Nanobody substitutions against a Bacteroidota ABC transporter ATPase

The starting design is a nanobody that sits over the N-terminal loop of its target, an ABC transporter ATPase from Bacteroidota (possibly a single domain of it).

Starting design: QVQLQESGGGLVQPGGSLRLSCAASGSVDSIDSMGWYRQPPGKQREWVATIDSGGAPIYADSVKGRFAISRDNAKNTVYLQMNDLKPEDTAVYYCNADDGDTDSWGQGTQVTVSS

Target: MLTPKIAHLPDFDDASRVWVYVSARPLSQAEAETLQEAIDDFTERWTAHNRALKAVGEVFARQFVLLMVDESQAGASGCSIDQSVHFLEAMSHQMGVDLLERMRFGWVEDGRLHMAHRDEFAEYVRSHRIGPSTLVVNTLVQTKRDLRERWLVSFDQSWHQRVV

Co-folded model of the target and the binder:
């Protein structure tokens, strides 16, 4: 699986807001299942100004956490976003893994997702293991539409070029 | 358990076309994605194309624009339309199915591009 399943949910609007978070290491299968259950519980109870949000989340490829809100009913507030960050911080502490990693990057090689810290990723670019047409993971997508259409982009069309 | 059976390989001249099929049977409801890999003579197996359950195709750079992957969910079958074939496309082509836990592989079908 190379793309998140929530990008294709028919009952969420394409303008639905998306947040992407990266784990500092690969999760075990058991860790990913535990985290997914916690995300399902969190999104079921997630609110803005005491109104329930229409929300879903996905642990993707044992590497990413995605949260998505369909704002057609109620929009996420600054407090709602704080709730989700506090949830991920609590899960990070409970599981002994940082789920708010900012310097691990993903690419597709041989039909599989690979991850590396920025420094190692930069070395792969210099050694041509990662080339201009290599598909890289765009963790900066902010909408369901962009999650569906721009999750994987070529390296030469990505923000990764500016940080390696 | 998922069983995969490829078909449609053969001998074709450069510039020709072939359509590969892969029928899945067994525990097919658990399949998240299906794809094609190929093993050229004397080389390691390499990825060709993947199609997720949402129907979004992804291609290796070497085949983009020439090959098209498609999926018939009703028949649990994935297809690879191969156009403008070149001698370097000569390989055994393998179907793959991924259910999130394990990969299932077919036995392969030979494609030979030669004049």
């Amino acid at each position: 699986m190379l793309t998140p399943k929530i990008a294709h949910l028919p009952d969420f609007d394409d303008a639905s807001r998306v947040w992407v978070y990266v784990s500092a290491r690969p999760l075990s299968q058991a860790e990913a299942e535990t985290l997914q259950e916690a995300i399902d519980d969190f999104t079921e109870r997630w609110t803005a100004h005491n109104r329930a949000l229409k929300a879903v989340g996905e642990v993707f490829a044992r590497q990413f956490v995605l949260l998505m809100v369909d704002e057609s009913q109620a929009g996420a507030s600054g407090c709602s976003i704080d709730q989700s960050v506090h949830f991920l911080e609590a899960m990070s502490h409970q599981m002994g893994v940082d789920l708010l990693e900012r310097m691990r990057f993903g690419w597709v090689e041989d039909g599989r997702l690979h991850m590396a810290h920025r420094d190692e990723f930069a070395e792969y670019v210099r050694s041509h293991r990662i080339g201009p047409s290599t598909l890289v993971v765009n963790t900066l997508v902010q909408t369901k539409r962009d999650l569906r259409e721009r999750w994987l982009v070529s390296f030469d069309q990505s923000w990764h070029q500016r940080v390696v | 358990q998922v069983q995969l059976q490829e078909s449609g390989g053969g001998l074709v001249q450069p510039g020709g076309s072939l359509r590969l099929s892969c029928a899945a049977s067994g525990s097919v409801d658990s399949i998240d994605s299906m794809g094609w890999y190929r093993q050229p003579p004397g080389k390691q197996r390499e990825w060709v194309a993947t199609i997720d359950s949402g129907g979004a195709p992804i291609y290796a750079d070497s085949v983009k624009g020439r090959f098209a992957i498609s999926r018939d969910n009703a028949k649990n079958t994935v297809y690879l339309q191969m156009n403008d074939l070149k001698p370097e496309d000569t390989a055994v082509y393998y179907c793959n199915a991924d259910d999130g836990d394990t990969d299932s592989w077919g036995q392969g079908t030979q494609v030979t591009v030669s004049s």

Numbering is sequential along each chain, not by an antibody scheme. Every structure and effect here is predicted, and none rests on measurement.

In CDR2, D52 lies against target M1 and hydrogen-bonds to target L2 and T3, while T50 touches target L2 and I58 spans target L2 and L152. D32 in CDR1 and D98 in CDR3 also reach target M1. In the framework, W47 covers target V108, D110 and G111, and D61 hydrogen-bonds to target S133.

Trial 1. D32→H + D52→S + D101→S replaces three aspartates: D32 forms a salt bridge with target K5, D52 holds the target's N-terminal loop, and D101 grazes target Q29. The variant is predicted to bind far more loosely than the running best. It has no reliable pose. Lost polar contacts are a plausible cause, but no single substitution can be blamed.

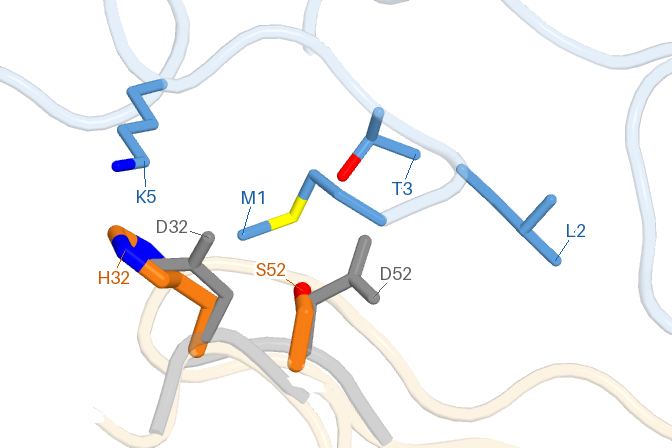
D32→H + D52→S laid onto the earlier pose by target M1, L2, T3 and K5, with old side chains gray, new ones orange and target residues blue. The close-ups each come from a single predicted structure, whose polar contacts are dashed; only those that persist from model to model count as bonds in the text.

Trial 2. T50→A + D98→L alters a threonine resting on target L2 and an aspartate hydrogen-bonded to the backbone of target M1. The pair is computed to reduce affinity. Its placement is uncertain, though alanine offers less packing surface and a leucine side chain cannot hydrogen-bond, so either could contribute.

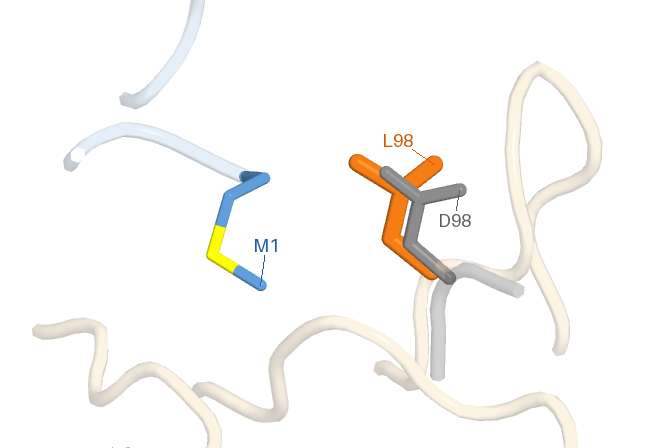
D98→L beside target M1.

Trial 3. I58→G removes the side chain lying across target L2 and L152. In the model, this appears to compromise binding severely. No dependable pose emerges, which suggests that these leucines need a nonpolar partner, although glycine may also loosen the binder's backbone.

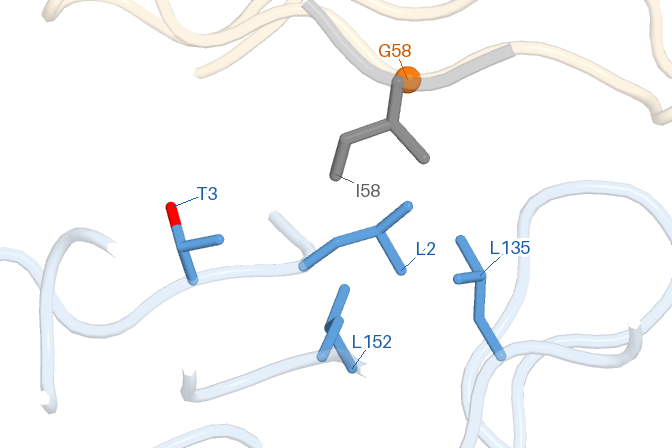
I58→G laid onto the earlier pose, with target L2, T3, L135 and L152.

Trial 4. D101→G strips a CDR3 side chain that only brushes target Q29. Predicted binding is essentially unaffected, and the starting design stays. G101 makes no lasting contact, and D52 loses its bonds to the backbone of target L2 and T3. Position 101 seems to contribute little in this pose.

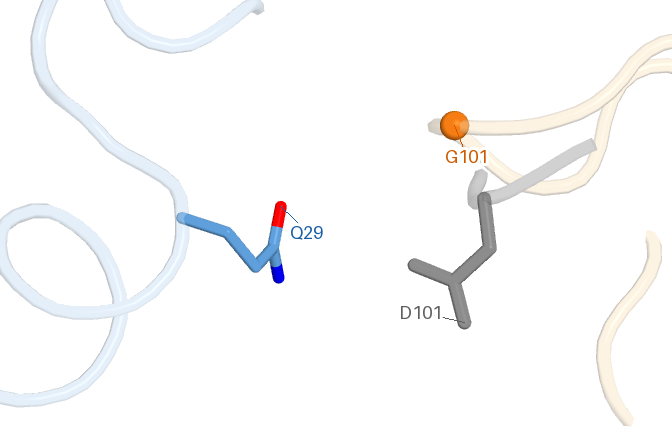
D101→G near target Q29.

Trial 5. S33→H + G54→R enlarges two residues in faint contact with target M1 and H8, respectively. The binder is expected to be much looser than the running best. It cannot be placed with confidence. The bulky side chains may crowd the site, or arginine may be repelled by nearby target K5.

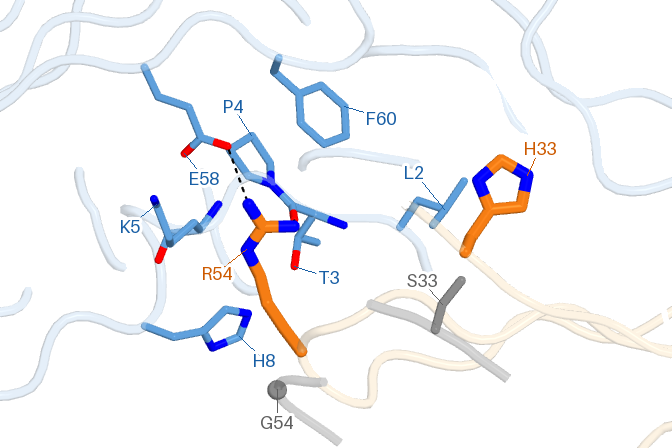
S33→H + G54→R with target residues including T3, P4, K5 and H8.

Trial 6. S33→A takes the hydroxyl from the serine that skims target M1. The substitution is predicted to be affinity-reducing. A33 has no stable contact, and D52 loses its bond to the backbone of target L2. That bond also vanishes at no cost in trial 4, so the contacts do not explain the result.

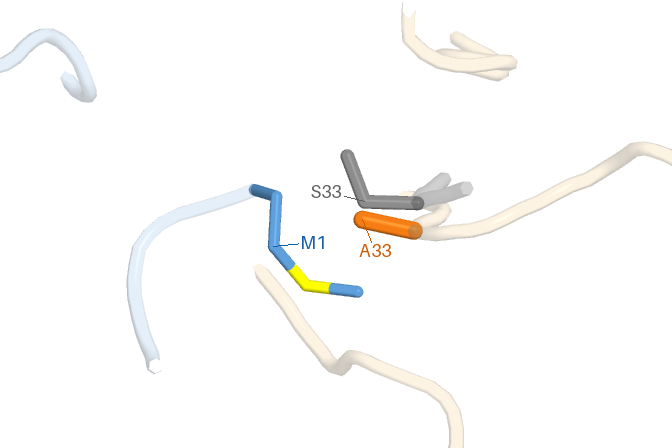
S33→A beside target M1.

Trial 7. D52→V + S53→V + D101→A changes the aspartate bonded to target L2 and T3, along with residues that lightly touch target M1 and Q29. The set appears to weaken modelled binding greatly. No trustworthy pose results. Since position 101 tolerates glycine, suspicion falls on the valines, particularly V52, which cannot reproduce the aspartate's hydrogen bonds.

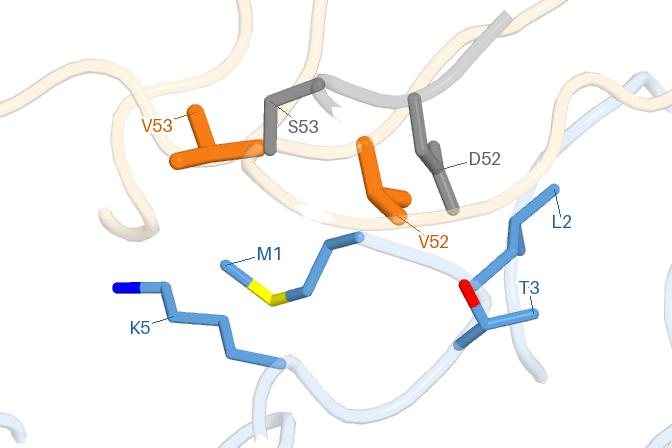
D52→V + S53→V with target M1, L2, T3 and K5.

Trial 8. D98→Y + G100→E replaces the aspartate bonded to the backbone of target M1 and a glycine with no regular partner. Predicted binding improves, and this becomes the running best. Y98 lies against target R112, E100 grazes target Q29, and framework Y37 gains a hydrogen bond to target R112. An aromatic ring suits arginine's flat, charged group and may explain the gain, but neither substitution is tested alone.

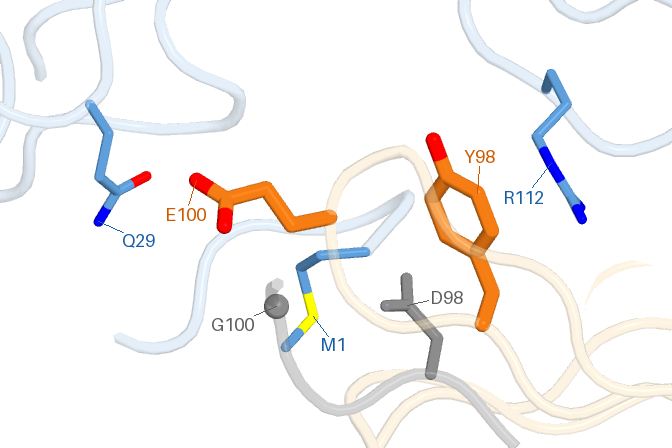
D98→Y + G100→E with target M1, Q29 and R112.

Trial 9. G54→S + E100→D changes residues in marginal contact with target H8 and Q29, respectively. The binder is predicted to be on par with the running best, which is retained. S54 touches and hydrogen-bonds to target H8, D100 still grazes target Q29, and D52 loses its bond to the backbone of target T3. Gain and loss may cancel, or both may be minor.

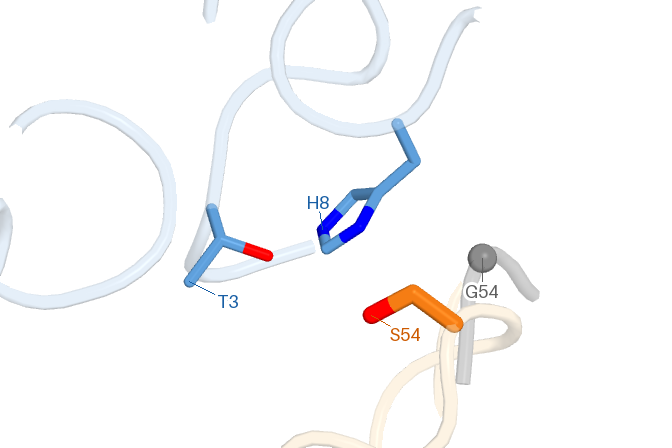
G54→S with target T3 and H8.

Trial 10. I58→V trims a side chain that now contacts target L2, L135 and L152. It is computed to enhance affinity and is carried forward. V58 keeps target L2 and L152, while Y37 comes to rest on target D110. Unlike glycine, valine preserves a branched nonpolar contact, and its smaller size may let the framework settle more closely.

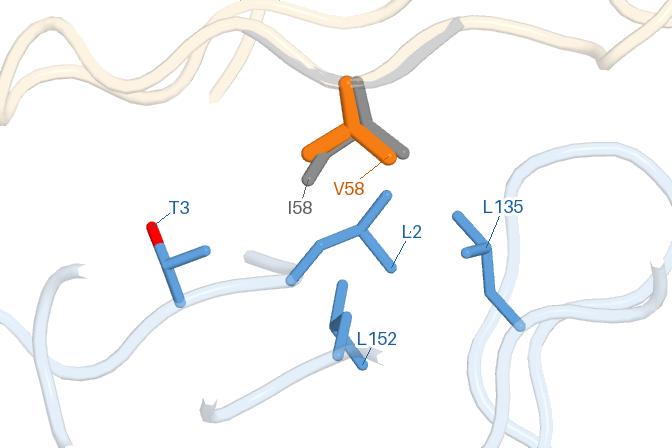
I58→V with target L2, T3, L135 and L152.

Trial 11. A56→F adds a ring to the CDR2 alanine that touches target T3. In the model, it appears to compromise binding. F56 reaches target T3, L135 and L152, but Y37 loses its packing and backbone hydrogen bond with target D110, and W47 leaves target V108. The ring may gain local contact at the framework's expense.

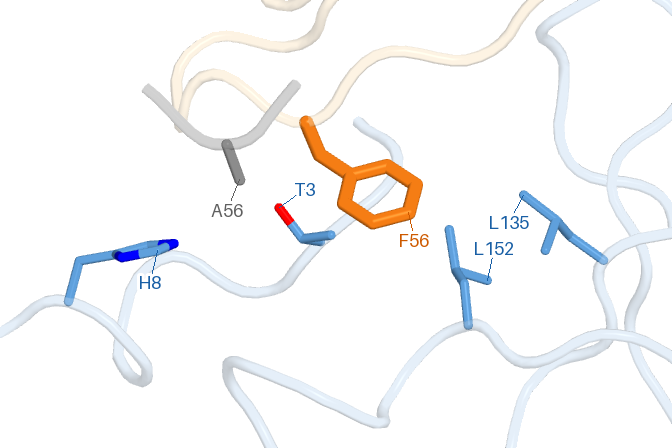
A56→F with target T3, H8, L135 and L152.

Trial 12. D32→L + D103→S removes one aspartate lying against target M1 and another that forms a salt bridge with target R112. Predicted binding suffers badly. The pose is unresolved. Losing the charge pair is a reasonable explanation, although D32 is also replaced in trial 1 and may matter too.

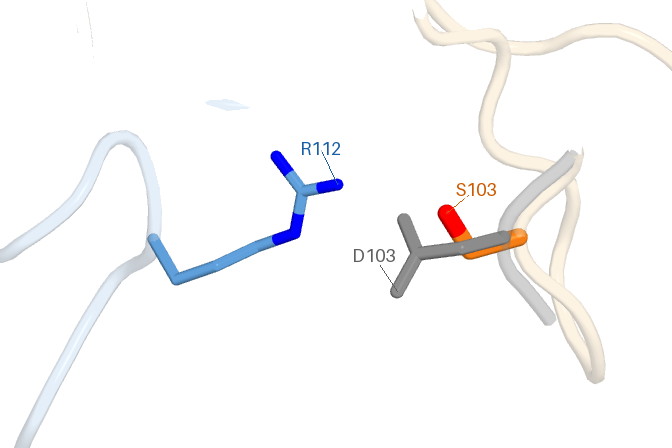
D103→S laid onto the earlier pose, beside target R112.

Trial 13. S53→G + A56→F changes the serine brushing target M1 and K5 and the alanine on target T3. The binder is expected to be looser than the running best. G53 grazes target M1, and F56 again reaches target T3, L135 and L152, with the same framework losses as in trial 11. The added glycine does not seem to help accommodate the ring.

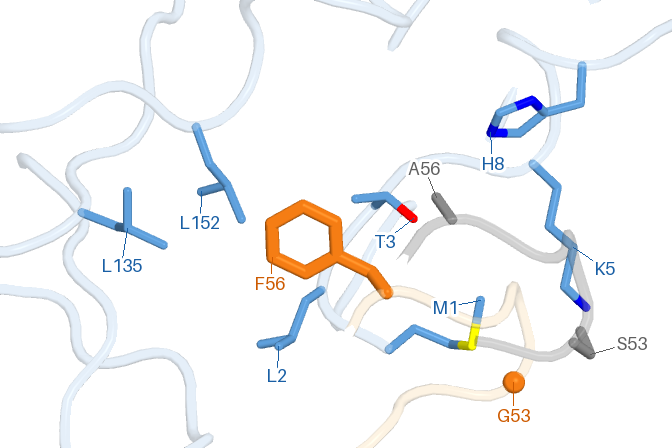
S53→G + A56→F with target residues including M1, T3, K5, L135 and L152.

Trial 14. S33→N + G54→N + A56→F alters the residues that skim target M1 and H8, together with the alanine on target T3. The combination is predicted to be affinity-enhancing and becomes the running best. The pose shifts. N33 lies against target M1 and hydrogen-bonds to its backbone. N54 bonds to the backbone of target T3 and P4 and to the T3 side chain, and rests on target H8. F56 touches target T3 and L152. S53 now presses on target M1 and E100 on target R62, while Y37, W47 and T50 lose their packing with target D110, V108 and L2, respectively. Because F56 alone is unfavorable, one or both asparagines probably drive the gain, their amides pairing with exposed loop backbone.

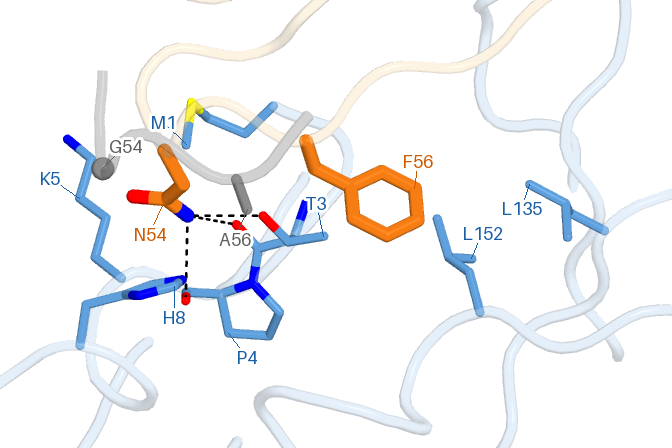
G54→N + A56→F with target residues including T3, P4, H8 and L152.

Trial 15. N54→Y replaces the amide that bonds to target T3 and P4 and leans on target H8. This appears to weaken modelled binding. Y54 contacts target M1, K5 and H8 but makes no hydrogen bonds to the target, suggesting that extra surface cannot replace a well-placed amide here.

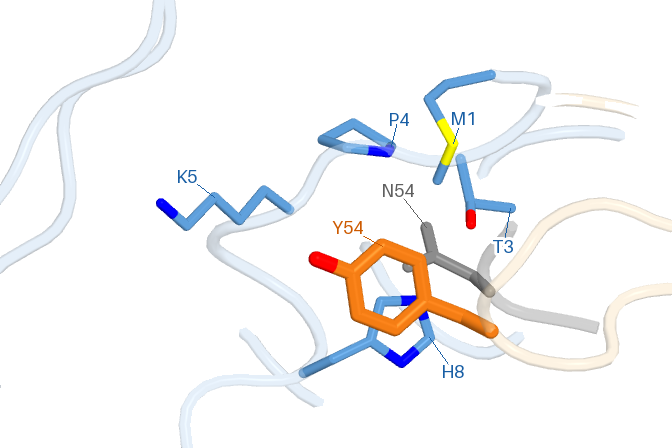
N54→Y with target M1, T3, P4, K5 and H8.

The best design overall comes from trial 14 and carries S33→N + G54→N + A56→F + I58→V + D98→Y + G100→E. It is predicted to bind far better than the start, with a confidently modelled interface.

Final design: QVQLQESGGGLVQPGGSLRLSCAASGSVDSIDNMGWYRQPPGKQREWVATIDSNGFPVYADSVKGRFAISRDNAKNTVYLQMNDLKPEDTAVYYCNAYDEDTDSWGQGTQVTVSS

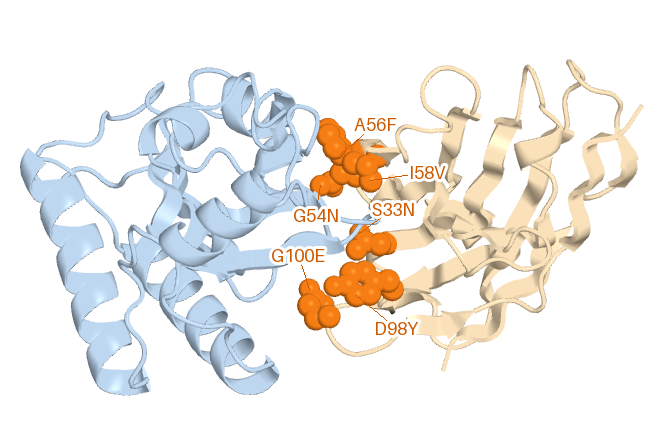
The final complex, with the target pale blue, the binder pale orange and side chains that differ from the start as orange spheres.

The predictions favor compact hydrogen-bonding side chains around the target's N-terminal loop: aspartate at binder position 52 and asparagines at 33 and 54, with D32 and S53 against target M1. Position 58 needs a modest nonpolar side chain for the target's leucine patch, with valine preferred to isoleucine. Phenylalanine at 56 features in a gain only alongside the asparagines, and its own benefit is unproven.

The favored design also meets the target's arginines with aromatic and acidic CDR3 residues: Y98 and D103 at target R112, and E100 and D101 at target R62. Framework Y37 and W47 hold the target loop around D110 and G111.

The predictions argue against glycine at 58, alanine at 33 and tyrosine at 54. They also discourage replacing D32, D52 or D103, or putting bulky basic residues at 33 and 54, although that evidence comes only from combined substitutions.